# A nanobody against a SnoaL-like domain: how each change reads at the interface

The target is a SnoaL-like domain-containing protein from Hyphomicrobiales, and the binder is a nanobody of 119 residues. Every structure and every outcome here is computed, a prediction of interface quality with no laboratory measurement behind it.

Target sequence: MSGLLRSRDPSIVDELWSDGFRLVGSEVGEMATSREQLVALFRKLFTRTVRYAFDFPIVEVDVDGNVAWLFAEGALLADDGEKSERLPYRLTAVFTFADERWRWRLFSGAEPAPSLEAP

Starting nanobody sequence: QVQLVESGGGLVQAGGSLRLSCAASGSIRNVIFMGWYRQAPGKQRELVAAITRLDNTNYADSVKGRFTISRDNAKNTVYLQMNSLKPGDTAVYYCNLFQLEQLAGDQYWGQGTQVTVSS

Residues are numbered sequentially along each chain, so nanobody positions do not follow a standard antibody scheme.

In the starting model, the nanobody covers a largely greasy face of the target. CDR2 runs along the strand from Val59 to Asp64, where hydrophobic and acidic residues alternate. CDR1 adds Ile32 and Phe33 over target Val61, Val63 and Trp102. CDR3 reaches across target Phe95, Trp102 and Trp104 to the N-terminal segment and Glu15. Framework residues Tyr37, Leu47 and Trp109 contribute at the edge.

## 1. Q102D + G105P

Both changes sit in CDR3, near the target's N-terminal segment. Together they are predicted to be helpful, and this design becomes the incumbent. Gln102 packed against target Ser2, Ala53 and Phe54 and its side chain hydrogen-bonded to the backbone of Phe54; Asp102 keeps only a contact with Gly3. Gly105 offered a backbone hydrogen bond to Glu15, whereas Pro105 packs against Glu15 and Trp104. The proline's added nonpolar surface may help beside the tryptophan, but the two effects cannot be separated.

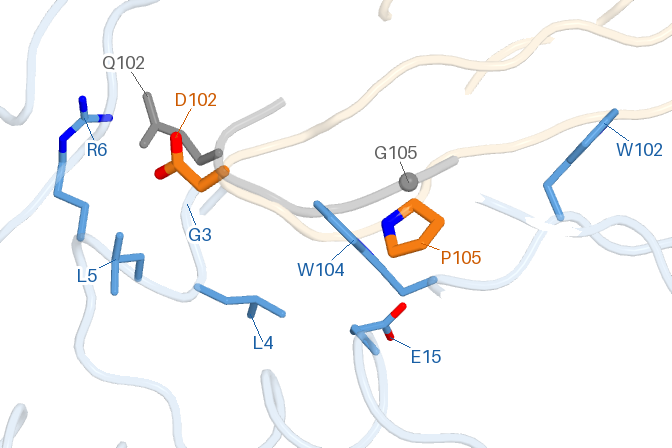
Q102D + G105P, with the old side chains in gray, the new ones in orange and target residues, including Gly3, Glu15 and Trp104, in blue. In every panel, a dashed line is a polar contact in that particular model; only those that persist from model to model count as bonds in the text.

## 2. D102I

This change replaces the new CDR3 aspartate with a greasy residue. Predicted affinity falls sharply, and the incumbent stays. Asp102 touched little beyond target Gly3, while Ile102 packs against Leu5, Tyr52, Phe54 and Leu76. Elsewhere, binder Leu103 loses Ile12 and Phe54, and Leu100 loses Phe95. The extra hydrophobic contact at 102 seems not to repay those losses.

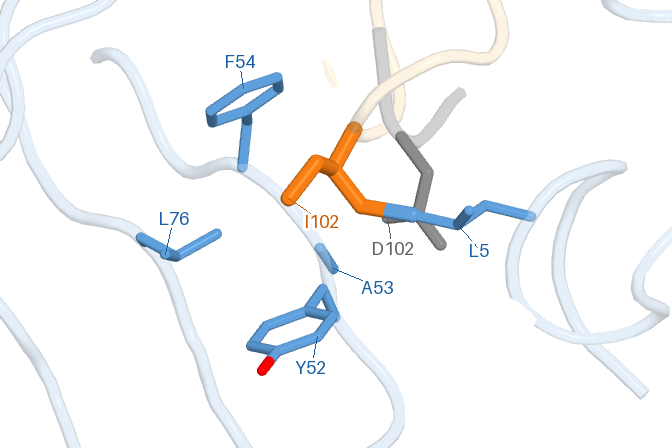
D102I, with the old binder laid onto the new pose, near target Leu5, Tyr52, Phe54 and Leu76.

## 3. F98M + P105D

Here two CDR3 positions change: Phe98, which sits on target Phe95 and Trp102, and Pro105, beside Glu15 and Trp104. The pair is predicted to weaken binding, so the incumbent is kept. Met98 retains both aromatic neighbors. Asp105 gains a hydrogen bond to Trp104 but places a negative charge close to the negative Glu15, a likely cost. Leu103 also loses its backbone hydrogen bond to Trp104. The blame cannot be divided between the two changes.

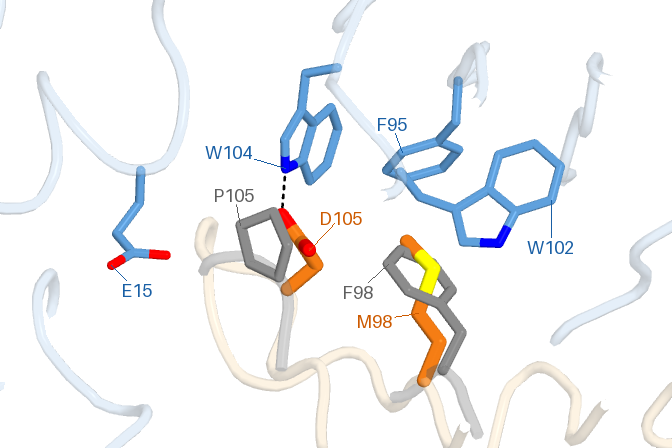
F98M + P105D, shown with target Glu15, Phe95, Trp102 and Trp104.

## 4. F33Y + L103D

One change is in CDR1 and the other in CDR3. The combination is predicted to be severely harmful, and the incumbent remains. Phe33 had packed against target Val63, Ala68 and Trp102; Leu103 had packed against Ile12, Phe54 and Phe107, with a backbone hydrogen bond to Trp104. The model gives no trustworthy placement for the double variant, so there are no new contacts to read. A charged aspartate in Leu103's greasy surroundings is a plausible problem, though F33Y may contribute too.

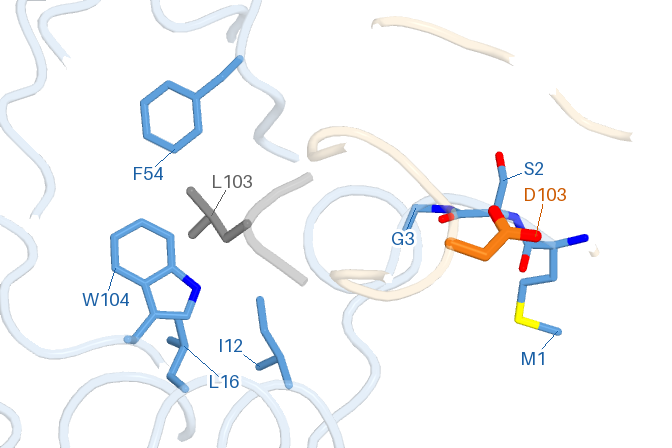
L103D, laid onto the earlier design's pose, near target Ile12, Leu16, Phe54 and Trp104.

## 5. Q107Y

Gln107, late in CDR3, lies against target Arg101 and Trp102. Exchanging it for tyrosine is predicted to weaken binding, and the incumbent holds. Tyr107 still packs on both residues, but the glutamine side chain's hydrogen bond to the backbone of Trp102 is gone. The binder also shifts, costing Leu103 its contact with Ile12 and its backbone hydrogen bond to Trp104. Losing polar pairing at 107 probably matters, though the shift blurs the cause.

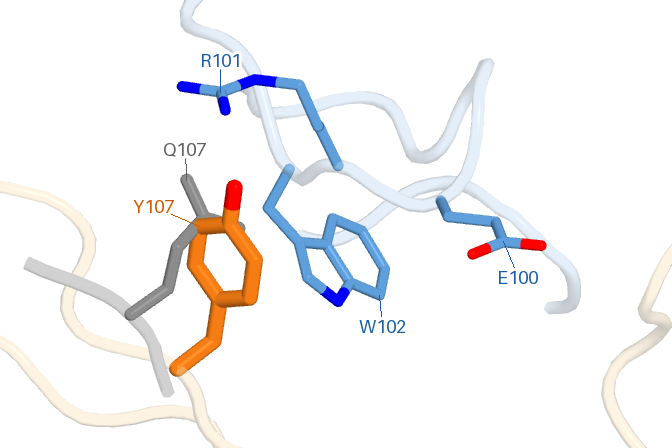
Q107Y, with target Glu100, Arg101 and Trp102.

## 6. L103Y

Leu103 is the CDR3 residue set among target Ile12, Phe54 and Phe107. With tyrosine there, predicted affinity drops, so the incumbent carries on. Tyr103 packs against Ser2, Phe54 and Phe56 and its side chain hydrogen-bonds to the backbone of Phe56, but the contacts with Ile12 and Phe107 and the backbone bond to Trp104 disappear. The pose moves as well, and Pro105 leaves Glu15. The larger, more polar side chain appears to suit this greasy site less well.

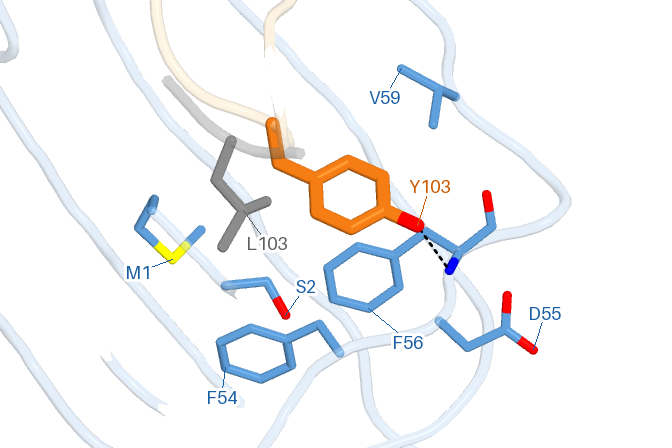
L103Y, with the old binder laid onto the new pose, near target Ser2, Phe54 and Phe56.

## 7. F98W

This change enlarges the CDR3 aromatic that rests on target Phe95 and Trp102. It is predicted to weaken binding greatly; the incumbent is unchanged. Trp98 keeps both contacts and adds Ala68, so the local picture alone looks favorable. However, the pose shifts: Phe33 comes away from Trp102, Leu100 from Phe95 and Leu103 from Ile12. The likeliest reading is that the added bulk is poorly accommodated.

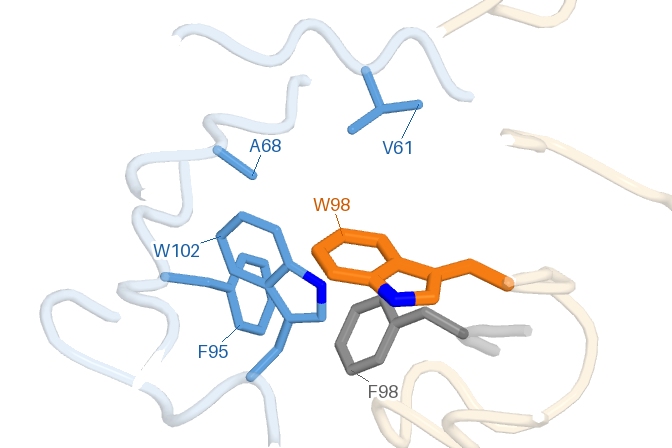
F98W, alongside target Val61, Ala68, Phe95 and Trp102.

## 8. L103F

Position 103 changes again, this time to an aromatic without tyrosine's hydroxyl. The outcome is a predicted loss of affinity, and the incumbent survives. Phe103 stays on target Phe54, packs against Trp104 and preserves the backbone hydrogen bond to Trp104, but gives up Ile12 and Phe107. CDR2 even gains contacts, including a hydrogen bond from Asn58 to Asp64. Leucine's smaller size may fit better here, although the contacts explain the drop only in part.

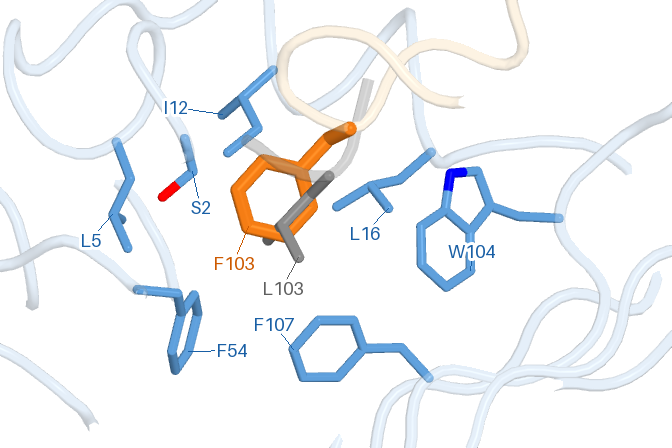
L103F, with target Ile12, Phe54, Trp104 and Phe107 among the residues drawn.

## 9. L54N

Leu54 lies in CDR2, next to the target strand, where it makes only slight contact with Val59 and Glu60. Replacing it with asparagine is predicted to strengthen binding by a large margin, and this design is the new incumbent. Asn54 packs against Glu60 and Val61, and its side chain hydrogen-bonds to the backbone of Val61. Nearby, Thr52 gains a hydrogen bond to that same backbone, and Arg53 now packs on Val61. A polar side chain probably pairs better with the exposed strand than leucine does.

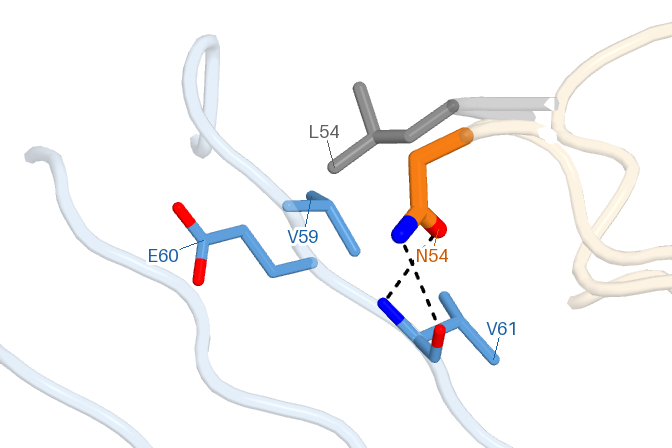
L54N, beside target Val59, Glu60 and Val61.

## 10. I32L

In CDR1, Ile32 packs on target Val61 and Leu70. Its swap for leucine is predicted to be helpful, and the incumbent now carries it. Leu32 keeps Val61 but lets go of Leu70, so its own contacts do not explain the gain. Other changes may: Asn54 adds a hydrogen bond to the backbone of Val59, and Asn96 gains one to Trp102, while Asn58 loses one to the backbone of Val63.

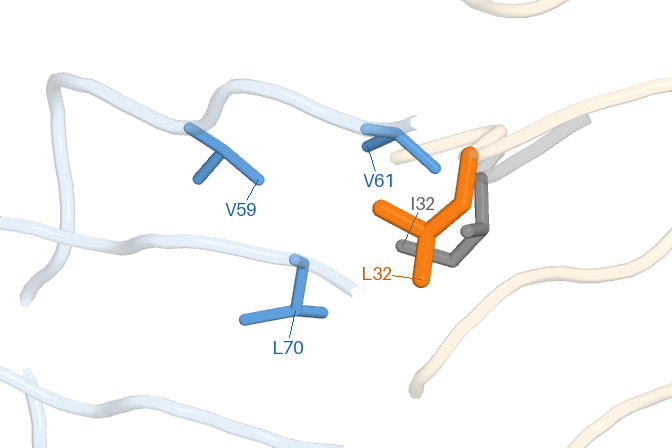
I32L, with target Val59, Val61 and Leu70.

## 11. N56R

Asn56, also in CDR2, packs on target Asp62 and hydrogen-bonds through its side chain to the backbone of Val61. Arginine here is predicted to be harmless, leaving affinity about level, and the incumbent is retained. Arg56 gives up the backbone hydrogen bond but forms a salt bridge with Asp62. Opposite charges attract, which may offset the lost bond.

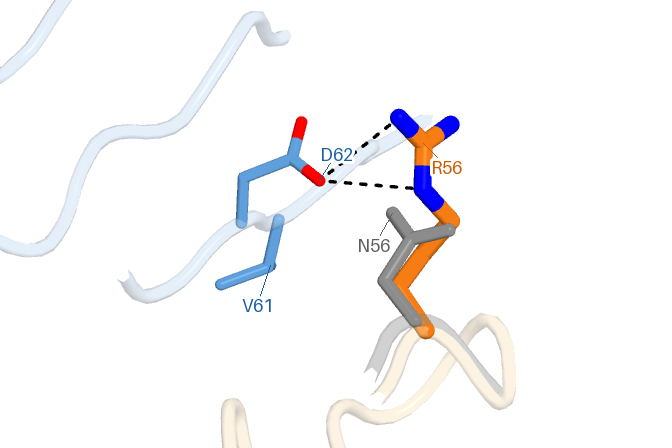
N56R, with target Val61 and Asp62.

## 12. R53N + A104L

This design pairs a CDR2 change with one in CDR3. Binding is predicted to weaken, and the incumbent stays in place. Arg53 packed on target Val59 and Val61; Asn53 instead hydrogen-bonds to the backbone of Val59, a bond that Asn54 loses. Leu104 keeps Ala104's contact with Glu15 and adds Leu4, yet Pro105 loses Glu15 and Leu103 loses Trp104. Larger bulk at 104 may disturb its neighbors, but neither change can be singled out.

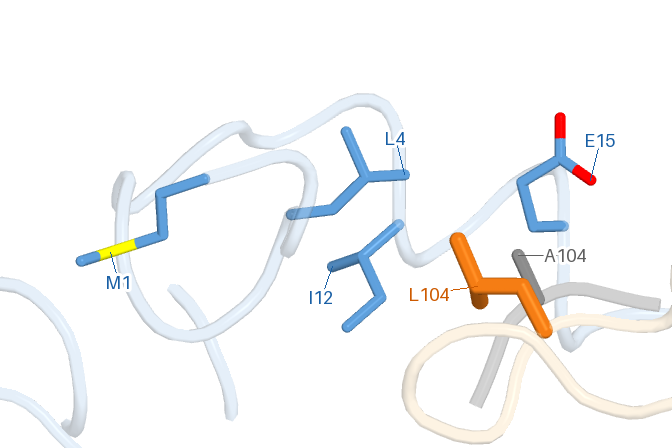
A104L, from the R53N + A104L design, with target Met1, Leu4, Ile12 and Glu15.

## 13. N54K

Position 54 returns, now with a positive charge facing target Glu60. The change is predicted to be badly harmful, so the incumbent persists. Lys54 does form a salt bridge with Glu60, but asparagine's hydrogen bonds to the backbones of Val59 and Val61 vanish. Thr52 loses its bond to Val61 too, and Arg53 loses both valines. One salt bridge apparently does not compensate for this lost network.

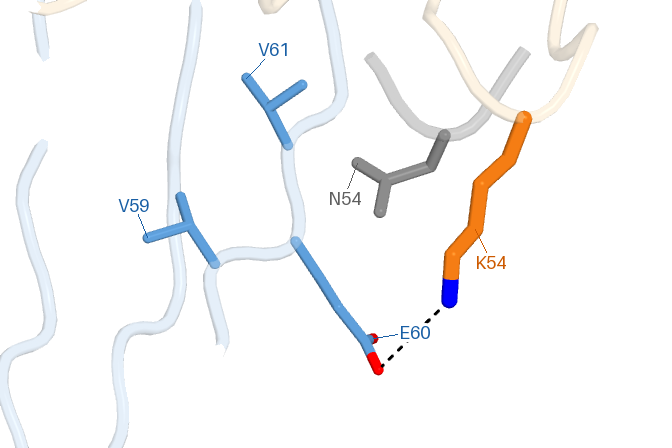
N54K, with target Val59, Glu60 and Val61.

## 14. A50P + N54D

Both changes are in CDR2. Predicted affinity stays about the same, and the incumbent is not replaced. Pro50 maintains Ala50's packing on target Val63. Asp54 barely meets Val59 and lacks asparagine's backbone hydrogen bonds, while Leu32 loses Val61. Asn58 gains hydrogen bonds to Asp62 and to the backbone of Val63, which might compensate. The contacts do not settle why the result is level, nor whether one change masks the other.

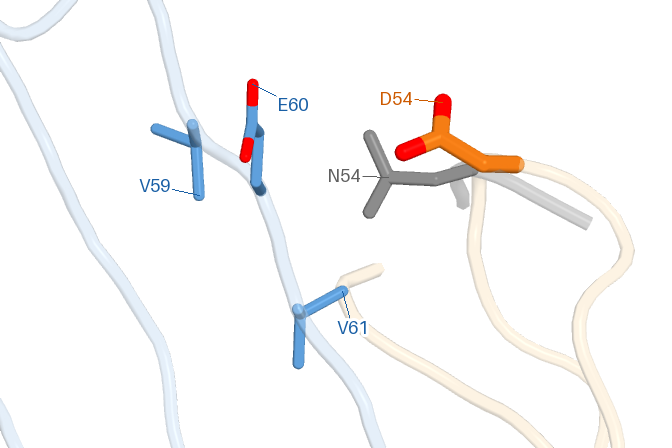
N54D, from the A50P + N54D design, near target Val59, Glu60 and Val61.

## 15. T52N

Thr52 is the CDR2 residue that packs on target Val61 and Asp62 while its side chain hydrogen-bonds to the backbone of Val61. Asparagine in its place is predicted to cut affinity heavily, and the incumbent stands. Asn52 preserves that bond and gains another to Asp62, but loses the packing. Tyr37 also loses its hydrogen bond to Trp102, and Ala50 its contact with Val63. Extra polarity seems a poor exchange for threonine's nonpolar contact here.

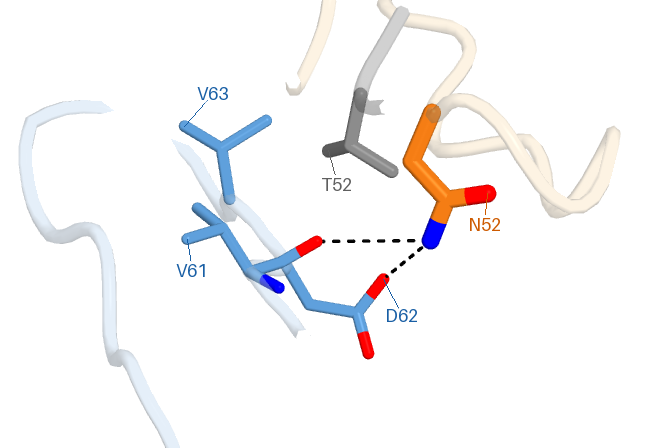
T52N, with target Val61, Asp62 and Val63.

## 16. Q107N

Position 107 is revisited with a shorter side chain of the same chemical type. The change is predicted to be harmless, with no clear gain or loss, and the incumbent remains. Asn107 still packs on target Arg101 and Trp102, and its side chain still hydrogen-bonds to the backbone of Trp102. Keeping the amide group plausibly explains why so little changes.

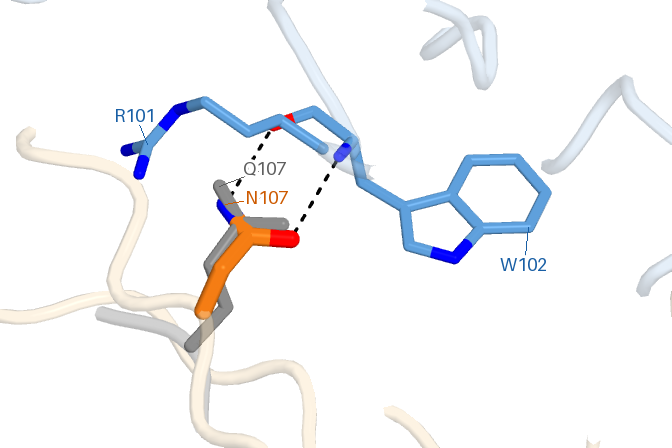
Q107N, with target Arg101 and Trp102.

## The final design

The best design overall is the incumbent carrying I32L, L54N, Q102D and G105P. Its predicted binding is far stronger than the starting nanobody's, and its modelled interface is confident.

Final nanobody sequence: QVQLVESGGGLVQAGGSLRLSCAASGSIRNVLFMGWYRQAPGKQRELVAAITRNDNTNYADSVKGRFTISRDNAKNTVYLQMNSLKPGDTAVYYCNLFQLEDLAPDQYWGQGTQVTVSS

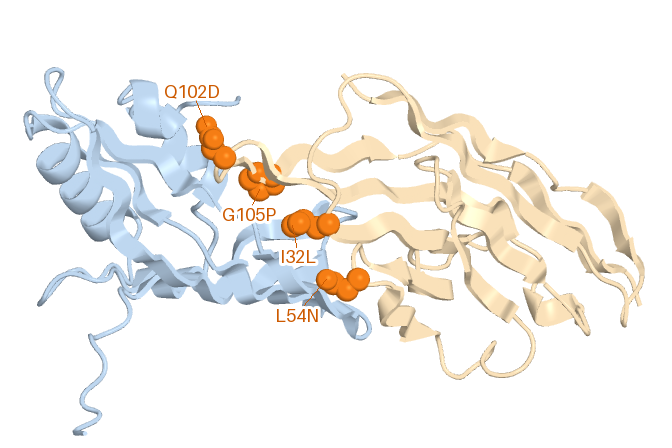
The whole final complex, with the target in pale blue, the binder in pale orange and the side chains that differ from the start as orange spheres.

## What this target wants from a binder

The predictions favor a CDR2 that pairs with the target's Val59 to Asp64 strand through small polar side chains. Asparagine at 54 is preferred over leucine and lysine; aspartate ties, but only alongside A50P. Threonine suits 52 better than asparagine, so added polarity is not always welcome. At 56, asparagine and arginine perform alike.

CDR3 should meet the aromatic patch with nonpolar side chains of the right size. Leucine at 103 outperforms both phenylalanine and tyrosine, and the design with aspartate there fares far worse, though F33Y came with it. Phenylalanine at 98 is favored over tryptophan; methionine was tried only with P105D. At 107, a side-chain amide that reaches the backbone of Trp102 is favored over tyrosine.

Near the N-terminal segment, aspartate at 102 is much preferred to isoleucine, while proline at 105 is supported only in combination. In CDR1, leucine at 32 has a modest structural rationale but a better prediction than isoleucine. What to avoid is extra bulk in the aromatic patch, negative charge near Glu15, and any new contact, even a salt bridge, bought by breaking up the surrounding network.